Student: Which surface of the target, an SRPBCC family protein from Cyanophyceae, does this 63-residue minibinder cover? Here are the sequences.

Target: MNAMEQANIIERISQIGAVVNLFKSQFPDSSVNLSPWVKDENTAKFDDPDSIDFAFHFPRRSFVCQSQTILMQIRLPGTTIANPQRVIGVELSGHDYMGQQWRFATAGRWEFWGTVLPLPDAEQKLRQICLQILQVFNLVIKSGATENPQAITPRKTKAG

Starting binder: MRIESWKLIRRDGRLVLRARFDNGKIAEFPLDEPIPPDADLDDVFARRAFEFAEQFRRYLAQQ

In silico complex, binder last:
């Protein structure tokens, strides 16, 4: 699901902002697209509510990342998991005009695989970003005093 | 009360954060900073996300 569509919960707005800032701190020439997926009546049924999806674009293709675009997908626990605010993991993929060049996932061994991998310094930066992303979502959980305002009871704006 | 939808809109050379809540209320939060006409709105959102979250929290606490 596009990150912009996930930004309908106040805690999620803050988390999305933090994620983008973490990425841009390491890759300041990048720009974010919070709606990488085209949305229409034909594609809505394939939307995955258990992911937060970003695209990060490099204006002239990043040699160090071996990508024009890095797709980031943050995996959320499904509705069957007791703690839906925690992140299961982060997945990255690098793309250019030839297609997907590489993938990365925090699941397993925190490794890159593909046909053309990022340079070692870029791999280190991408691993660090993913580690910090996991911390961002964990900090929200540990800050239980800022619990979801869903407990606020809706009221009409005018007395009836 | 929960956020149903929101968007950044341009008004008088500035951006306004407009939110619709599930009770039908609409709130607008003007941004003080002048924004270029071709500003990337996703970049503006990301840069100011904590400010937007706090504005929403404050508004909801007053309702």

Tutor: It covers a largely hydrophobic helix near the target's N-terminus, plus the neighboring strand and loops. All structures and mutation effects here are inferred from computer predictions, not measured.

Student: The first step is Asp42Gly, in the binder's helix. The aspartate touches target Leu34 and hydrogen-bonds to its backbone. What happens?

Tutor: The mutation is predicted to impair binding severely, and no reliable complex emerges. Glycine offers no side chain to pack and may loosen the helix. The start remains the parent sequence, meaning the best so far, on which each step builds.

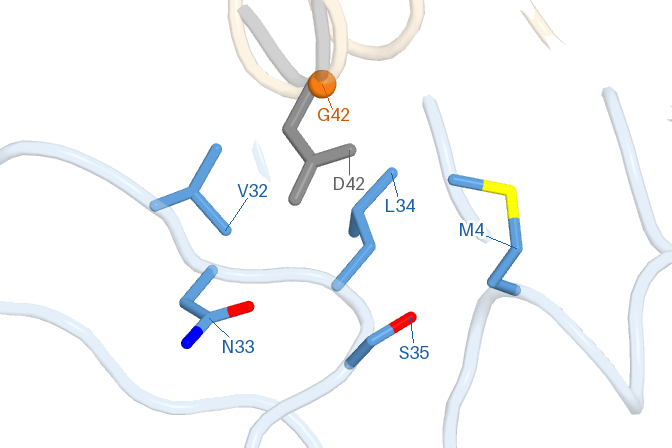
Asp42Gly near target Val32, Asn33 and Leu34, with the old side chain gray, the new one orange and target residues blue. In every panel, a dashed line is a polar contact in that particular model; the discussion ignores those that don't recur across predictions.

Student: What about Phe56Met, where the ring lies against target Ile10 and Ile13?

Tutor: That is predicted to improve binding, and it enters the parent sequence. Methionine keeps both contacts, while binder Ile3 gains target Ile9. A flexible chain may fit these branched residues better than a rigid ring.

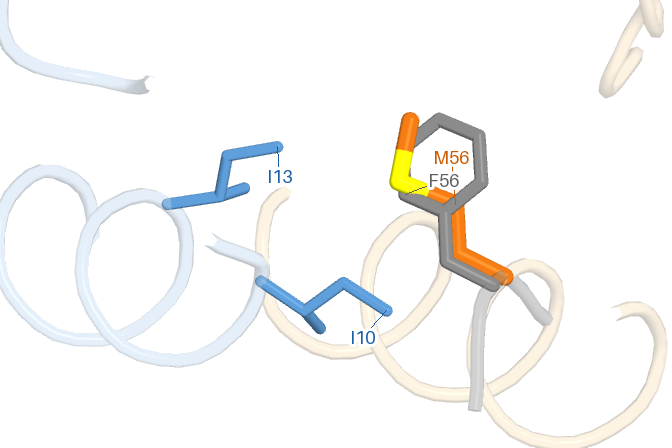
Phe56Met beside target Ile10 and Ile13.

Student: Next come Arg2Glu, Ile3Val and Phe45Tyr. Arg2 touches target Ile9, Ile3 spans target Asn8 to Ile10 with a backbone hydrogen bond to Asn8, and Phe45 meets target Ile13 and Leu34.

Tutor: Together they are predicted to be harmful, and are dropped. Val3 loses target Asn8, while Glu2 and Tyr45 hydrogen-bond to the target backbone at Ile10 and Ile13, respectively. Burying a hydroxyl may be costly, but no single mutation can be blamed.

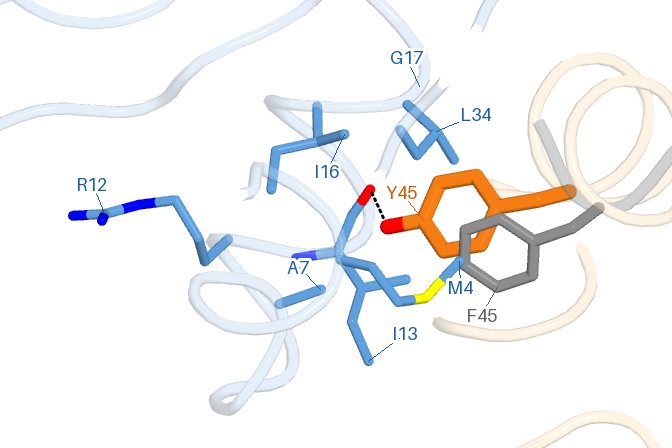
Phe45Tyr among target Ile13, Ile16 and Leu34.

Student: And Ala49Val, in the helix, where alanine rests on target Ile13?

Tutor: It is predicted to be very damaging, leaving no dependable pose, so alanine stays. The helices probably sit too close for a branched side chain.

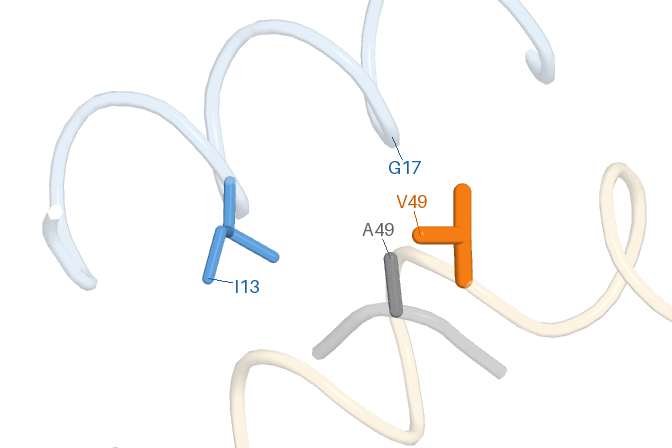
Ala49Val beside target Ile13 and Gly17.

Student: Trp6Val is on the binder's first strand. Tryptophan contacts target Met4 and Ala7, hydrogen-bonding to the latter's backbone.

Tutor: Valine is predicted to be highly advantageous and is carried forward. It only grazes the target, but binder Asp42, Phe45 and Ala53 now reach target Asn33, Met4 and Ile13, respectively. Removing bulk seems to let the binder's helix settle in, although Ile3 and Met56 give up some contacts.

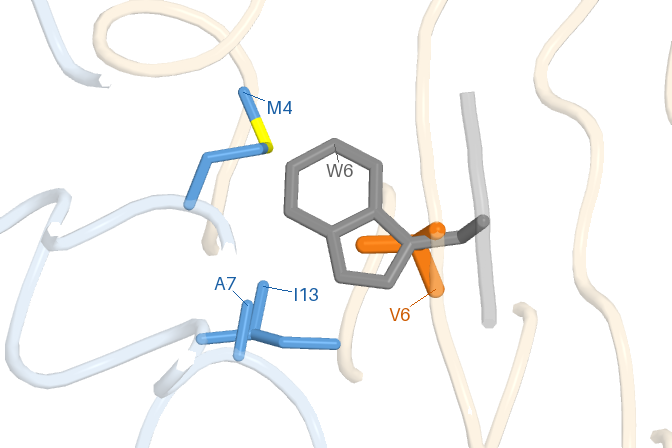
Trp6Val near target Met4, Ala7 and Ile13.

Student: How does Phe50Asp fare? That helix phenylalanine lies on target Ser14 and Ala18.

Tutor: It is predicted to be tolerated, with little change, so the parent sequence stands. Aspartate hydrogen-bonds to target Ser14, perhaps offsetting the lost packing.

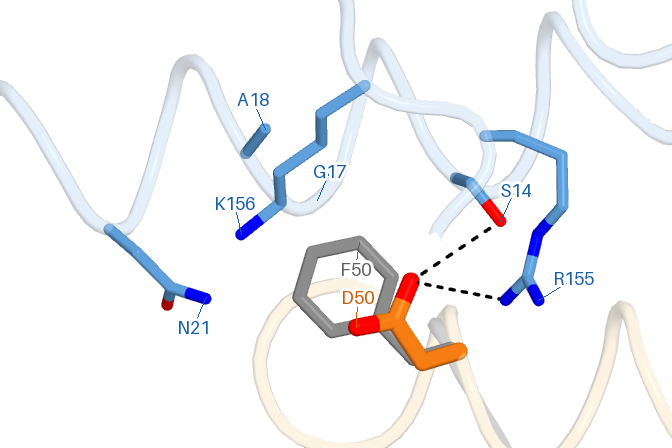
Phe50Asp near target Ser14, Ala18 and Asn21.

Student: Suppose Phe50Asp comes with Ile3Val and Tyr59Gln. Ile3 now touches target Asn8 and Ile10, while Tyr59 has no consistent partner.

Tutor: This set is predicted to impair binding greatly and is discarded. The binder docks differently, with Val3 on target Gln100, Gln59 on target Phe63 and Gln66, and Asp50 unpaired. Which mutation moves it is unclear.

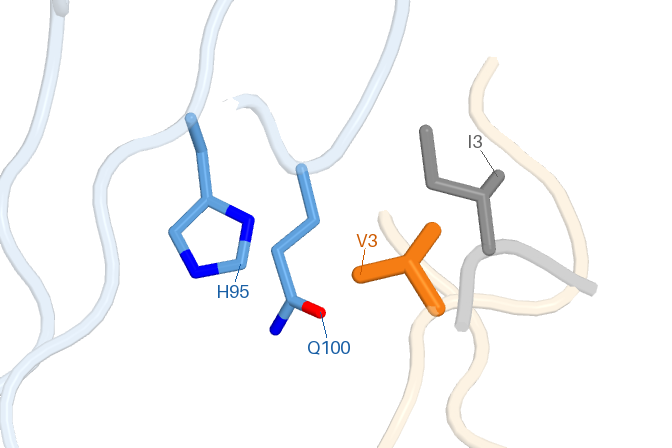
Ile3Val near target His95 and Gln100, with the old binder laid onto the new pose.

Student: What of Tyr59Phe alone, at that same unengaged position?

Tutor: It is predicted to be harmless but brings no gain, so tyrosine stays. Phenylalanine makes no lasting contact either, suggesting the hydroxyl matters little.

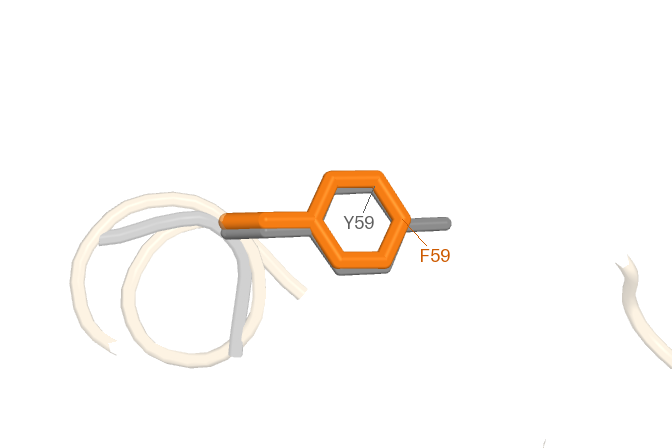
Tyr59Phe, with no target residue close enough to draw.

Student: Now Val6Trp, Asp43Glu and Phe50Tyr. Val6 skims the target, and Phe50 covers target Ser14 and Ala18. Asp43 forms a salt bridge with target Lys24, touches Ser31 and hydrogen-bonds to the Val32 backbone.

Tutor: The trio is predicted to be very harmful and is rejected. Glu43 preserves those interactions, and Tyr50 only brushes target Ser14. Trp6 regains target Met4 and Ala7 while binder Asp42 and Phe45 lose packing, which fits the idea of tryptophan as a wedge without isolating it.

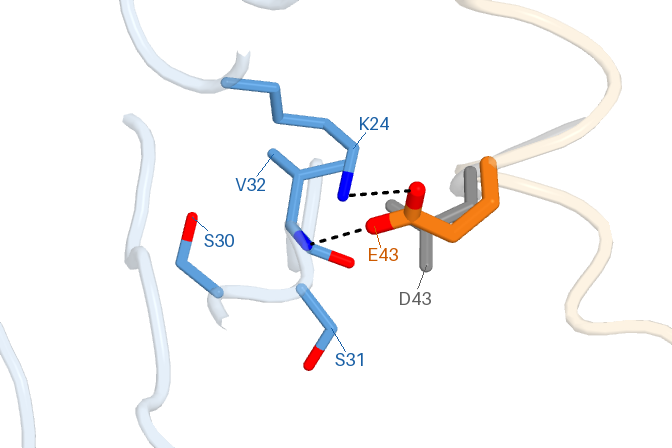
Asp43Glu beside target Lys24, Ser31 and Val32.

Student: Ala46Lys changes a helix alanine that sits against target Val20. What follows?

Tutor: Lysine is predicted to impair binding sharply and is not kept. No convincing pose remains, probably because a long, charged chain cannot fit this tight, nonpolar spot.

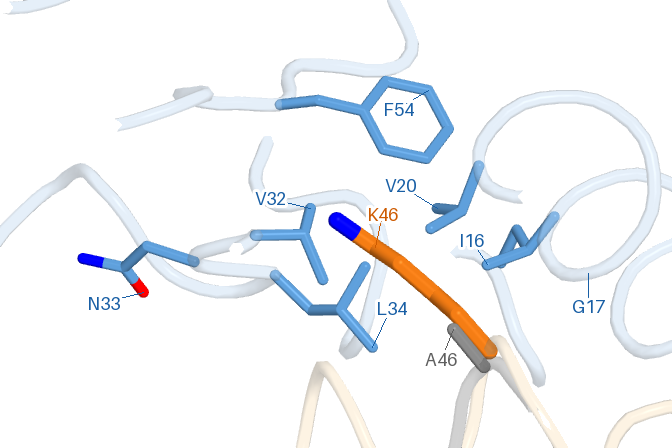
Ala46Lys laid onto the earlier design's pose, near target Ile16, Val20 and Leu34.

Student: Take Glu4Pro, Arg47Pro and Ala49Leu. Glu4 grazes target Asn8, Arg47 has no regular contact, and Ala49 meets target Ile13.

Tutor: They are predicted to be severely damaging, so none survives. Leu49 reaches target Ile13, Ile16 and Gly17, and Pro47 meets target Lys24, but binder Phe45 loses target Ile13. Leucine may crowd the interface, and prolines may strain the strand and helix.

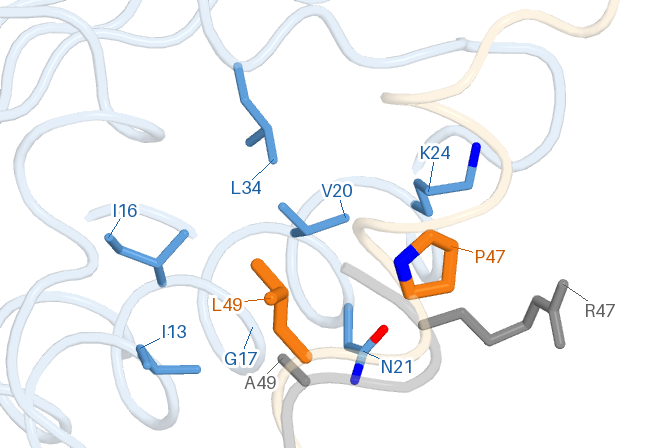
Ala49Leu and Arg47Pro near target Ile13, Ile16, Gly17 and Lys24.

Student: And Asp40Asn, Asp42Phe and Phe50Asp? Loop residue Asp40 skims target Ser31 and Val32. Asp42 lies along target Val32 to Leu34 with its hydrogen bond, and Phe50 still covers target Ser14 and Ala18.

Tutor: This step is predicted to be helpful, and all three join the parent sequence. Asn40 hydrogen-bonds to the target's Val32 backbone, and Asp50 to its Ser14. Phe42 trades the hydrogen bond for added packing on target Met4, which binder Val6 and Leu8 now also engage. Since Phe50Asp alone is neutral, the gain plausibly involves position 40, 42 or both.

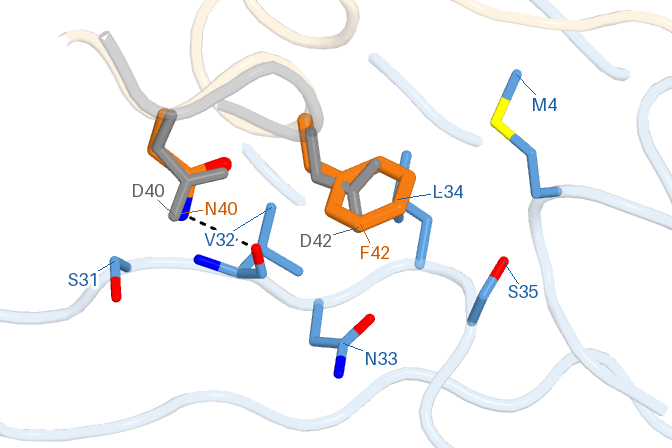
Asp42Phe and Asp40Asn near target Met4 and Ser31 through Ser35.

Student: With Val6 now against target Met4, what does Val6Tyr do?

Tutor: It is predicted to be strongly harmful, so valine remains. Tyrosine touches target Met4 and Ala7 and hydrogen-bonds to the Met4 backbone, but binder Phe45 loses Met4. Like tryptophan, it seems to hold the helix away.

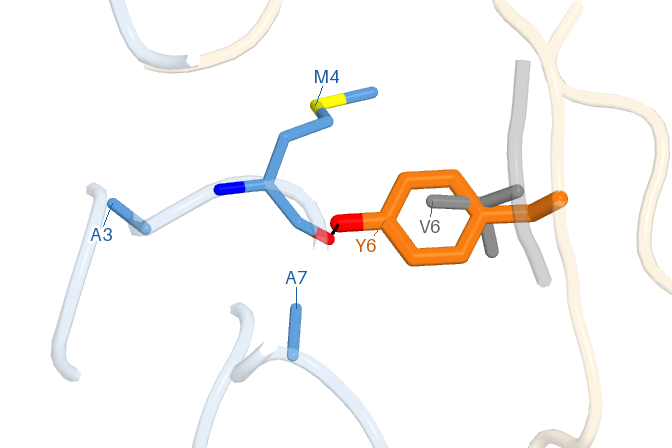
Val6Tyr beside target Ala3, Met4 and Ala7.

Student: Consider Leu8Asn, Asp43Lys and Ala49Gln. The old residues engage target Met4, Lys24 and Ile13, respectively.

Tutor: The combination is predicted to impair binding heavily and is set aside. With no trustworthy pose, the causes are guesses: lysine would face another positive charge, asparagine sheds hydrophobic surface, and glutamine may be too large.

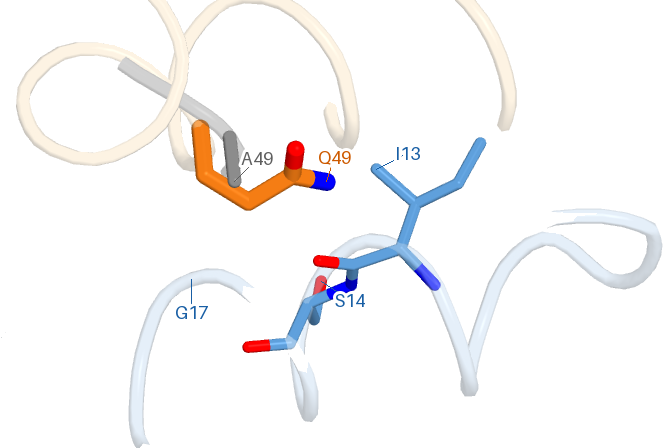
Ala49Gln laid onto the earlier design's pose, near target Ile13, Ser14 and Gly17.

Student: What about Ala46Leu, Arg47Pro and Ala53Ile? Ala46 rests on target Val20, Arg47 brushes target Asn21, and Ala53 grazes target Ile10 and Ser14.

Tutor: These are predicted to be very damaging, and the parent sequence holds. The binder finds no clear placement. Larger residues may push the helices apart, and proline may kink the binder's own.

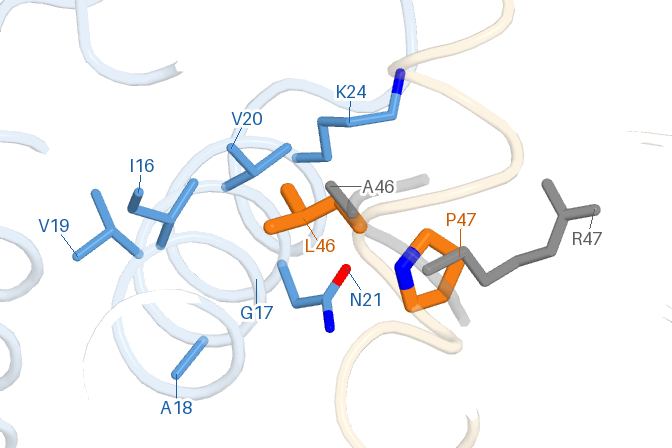
Ala46Leu and Arg47Pro laid onto the earlier design's pose, near target Gly17, Val20 and Asn21.

Student: Arg57Trp replaces a helix arginine leaning on target Ile10. Does it matter?

Tutor: The swap is predicted to be tolerated, with no real change, and is not adopted. Tryptophan leans on the same residue, so arginine's aliphatic stem probably already suffices.

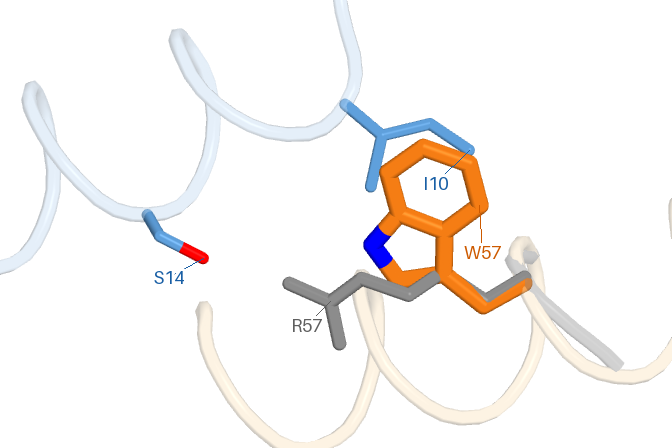
Arg57Trp near target Ile10 and Ser14.

Student: And Leu8Tyr, on the strand, where leucine touches target Met4?

Tutor: Tyrosine is predicted to impair binding greatly, so leucine stays. It still touches target Met4, and the contacts don't explain the drop.

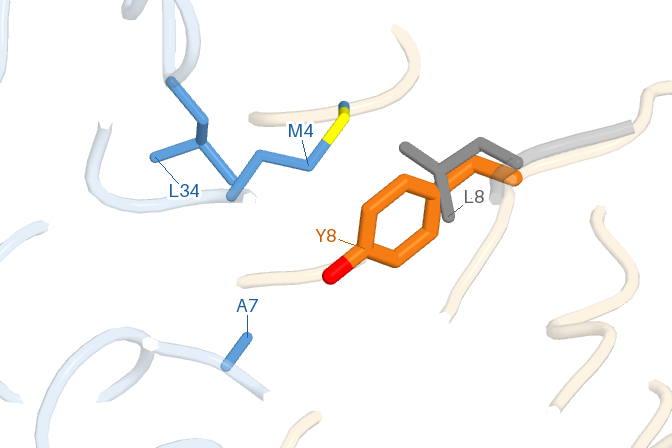
Leu8Tyr near target Met4, Ala7 and Leu34.

Student: Then Asp43Ala, Ala46Ile and Arg57Lys, whose old residues meet target Lys24, Val20 and Ile10, respectively?

Tutor: That set is predicted to be highly damaging and is dropped, with no credible complex. Losing the salt bridge and crowding position 46 are both plausible causes.

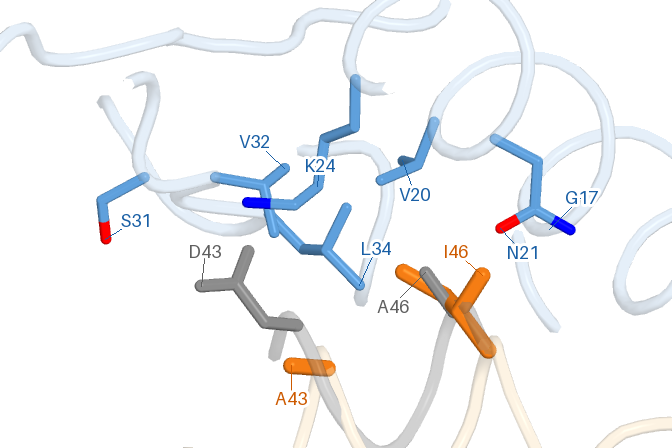
Ala46Ile and Asp43Ala near target Val20, Lys24, Ser31 and Val32.

Student: How about Phe42Gln, Arg57Gln and Leu60Phe? Phe42 covers target Met4 and Val32 to Leu34, while Arg57 touches target Ile10 and Leu60 just reaches it.

Tutor: They are predicted to be very harmful and are not retained. Gln42 hydrogen-bonds to the target's Leu34 backbone but loses Met4 and Val32, and binder Asn40 loses its hydrogen bond. Phe60 settles on target Ile10 as Gln57 recedes. The missing ring at 42 is a likely cause, though not an isolated one.

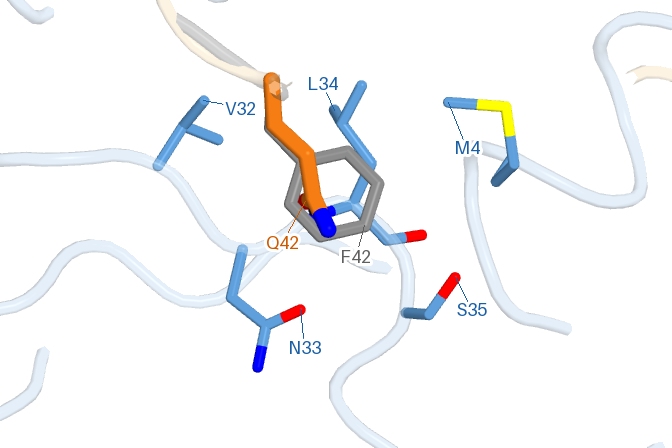
Phe42Gln near target Met4, Val32, Asn33 and Leu34.

Student: Which design is best overall?

Tutor: The one carrying Trp6Val, Asp40Asn, Asp42Phe, Phe50Asp and Phe56Met, which together are predicted to improve binding greatly over the start, with a confidently modelled interface.

Final binder: MRIESVKLIRRDGRLVLRARFDNGKIAEFPLDEPIPPDANLFDVFARRADEFAEQMRRYLAQQ

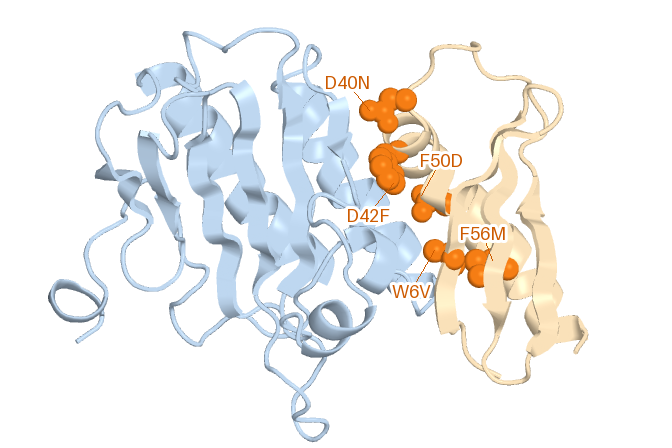
The whole final complex, with the target pale blue, the binder pale orange and side chains that differ from the start as orange spheres.

Student: So what does this target want from a binder?

Tutor: The predictions favor a close hydrophobic fit. Binder Phe42 and Phe45 cover target Met4 and Leu34, with Val6 and Leu8 also around Met4. Binder Met56 lies on target Ile10 and Ile13, and Ile3 on target Asn8 and Ile9. Alanine suits binder positions 46 and 49, against target Val20 and Ile13.

At the polar edge, the favored design pairs Asp43 with target Lys24, Asn40 with the target's Val32 backbone and Asp50 with target Ser14, though none is shown to help on its own. Binder positions 50, 57 and 59 allow some variation. The predictions disfavor aromatics at 6, tyrosine at 8, glycine at 42 and larger residues at 46 or 49. On the weaker evidence of combined mutations, they also argue against proline in the helix and losing the acid at 43.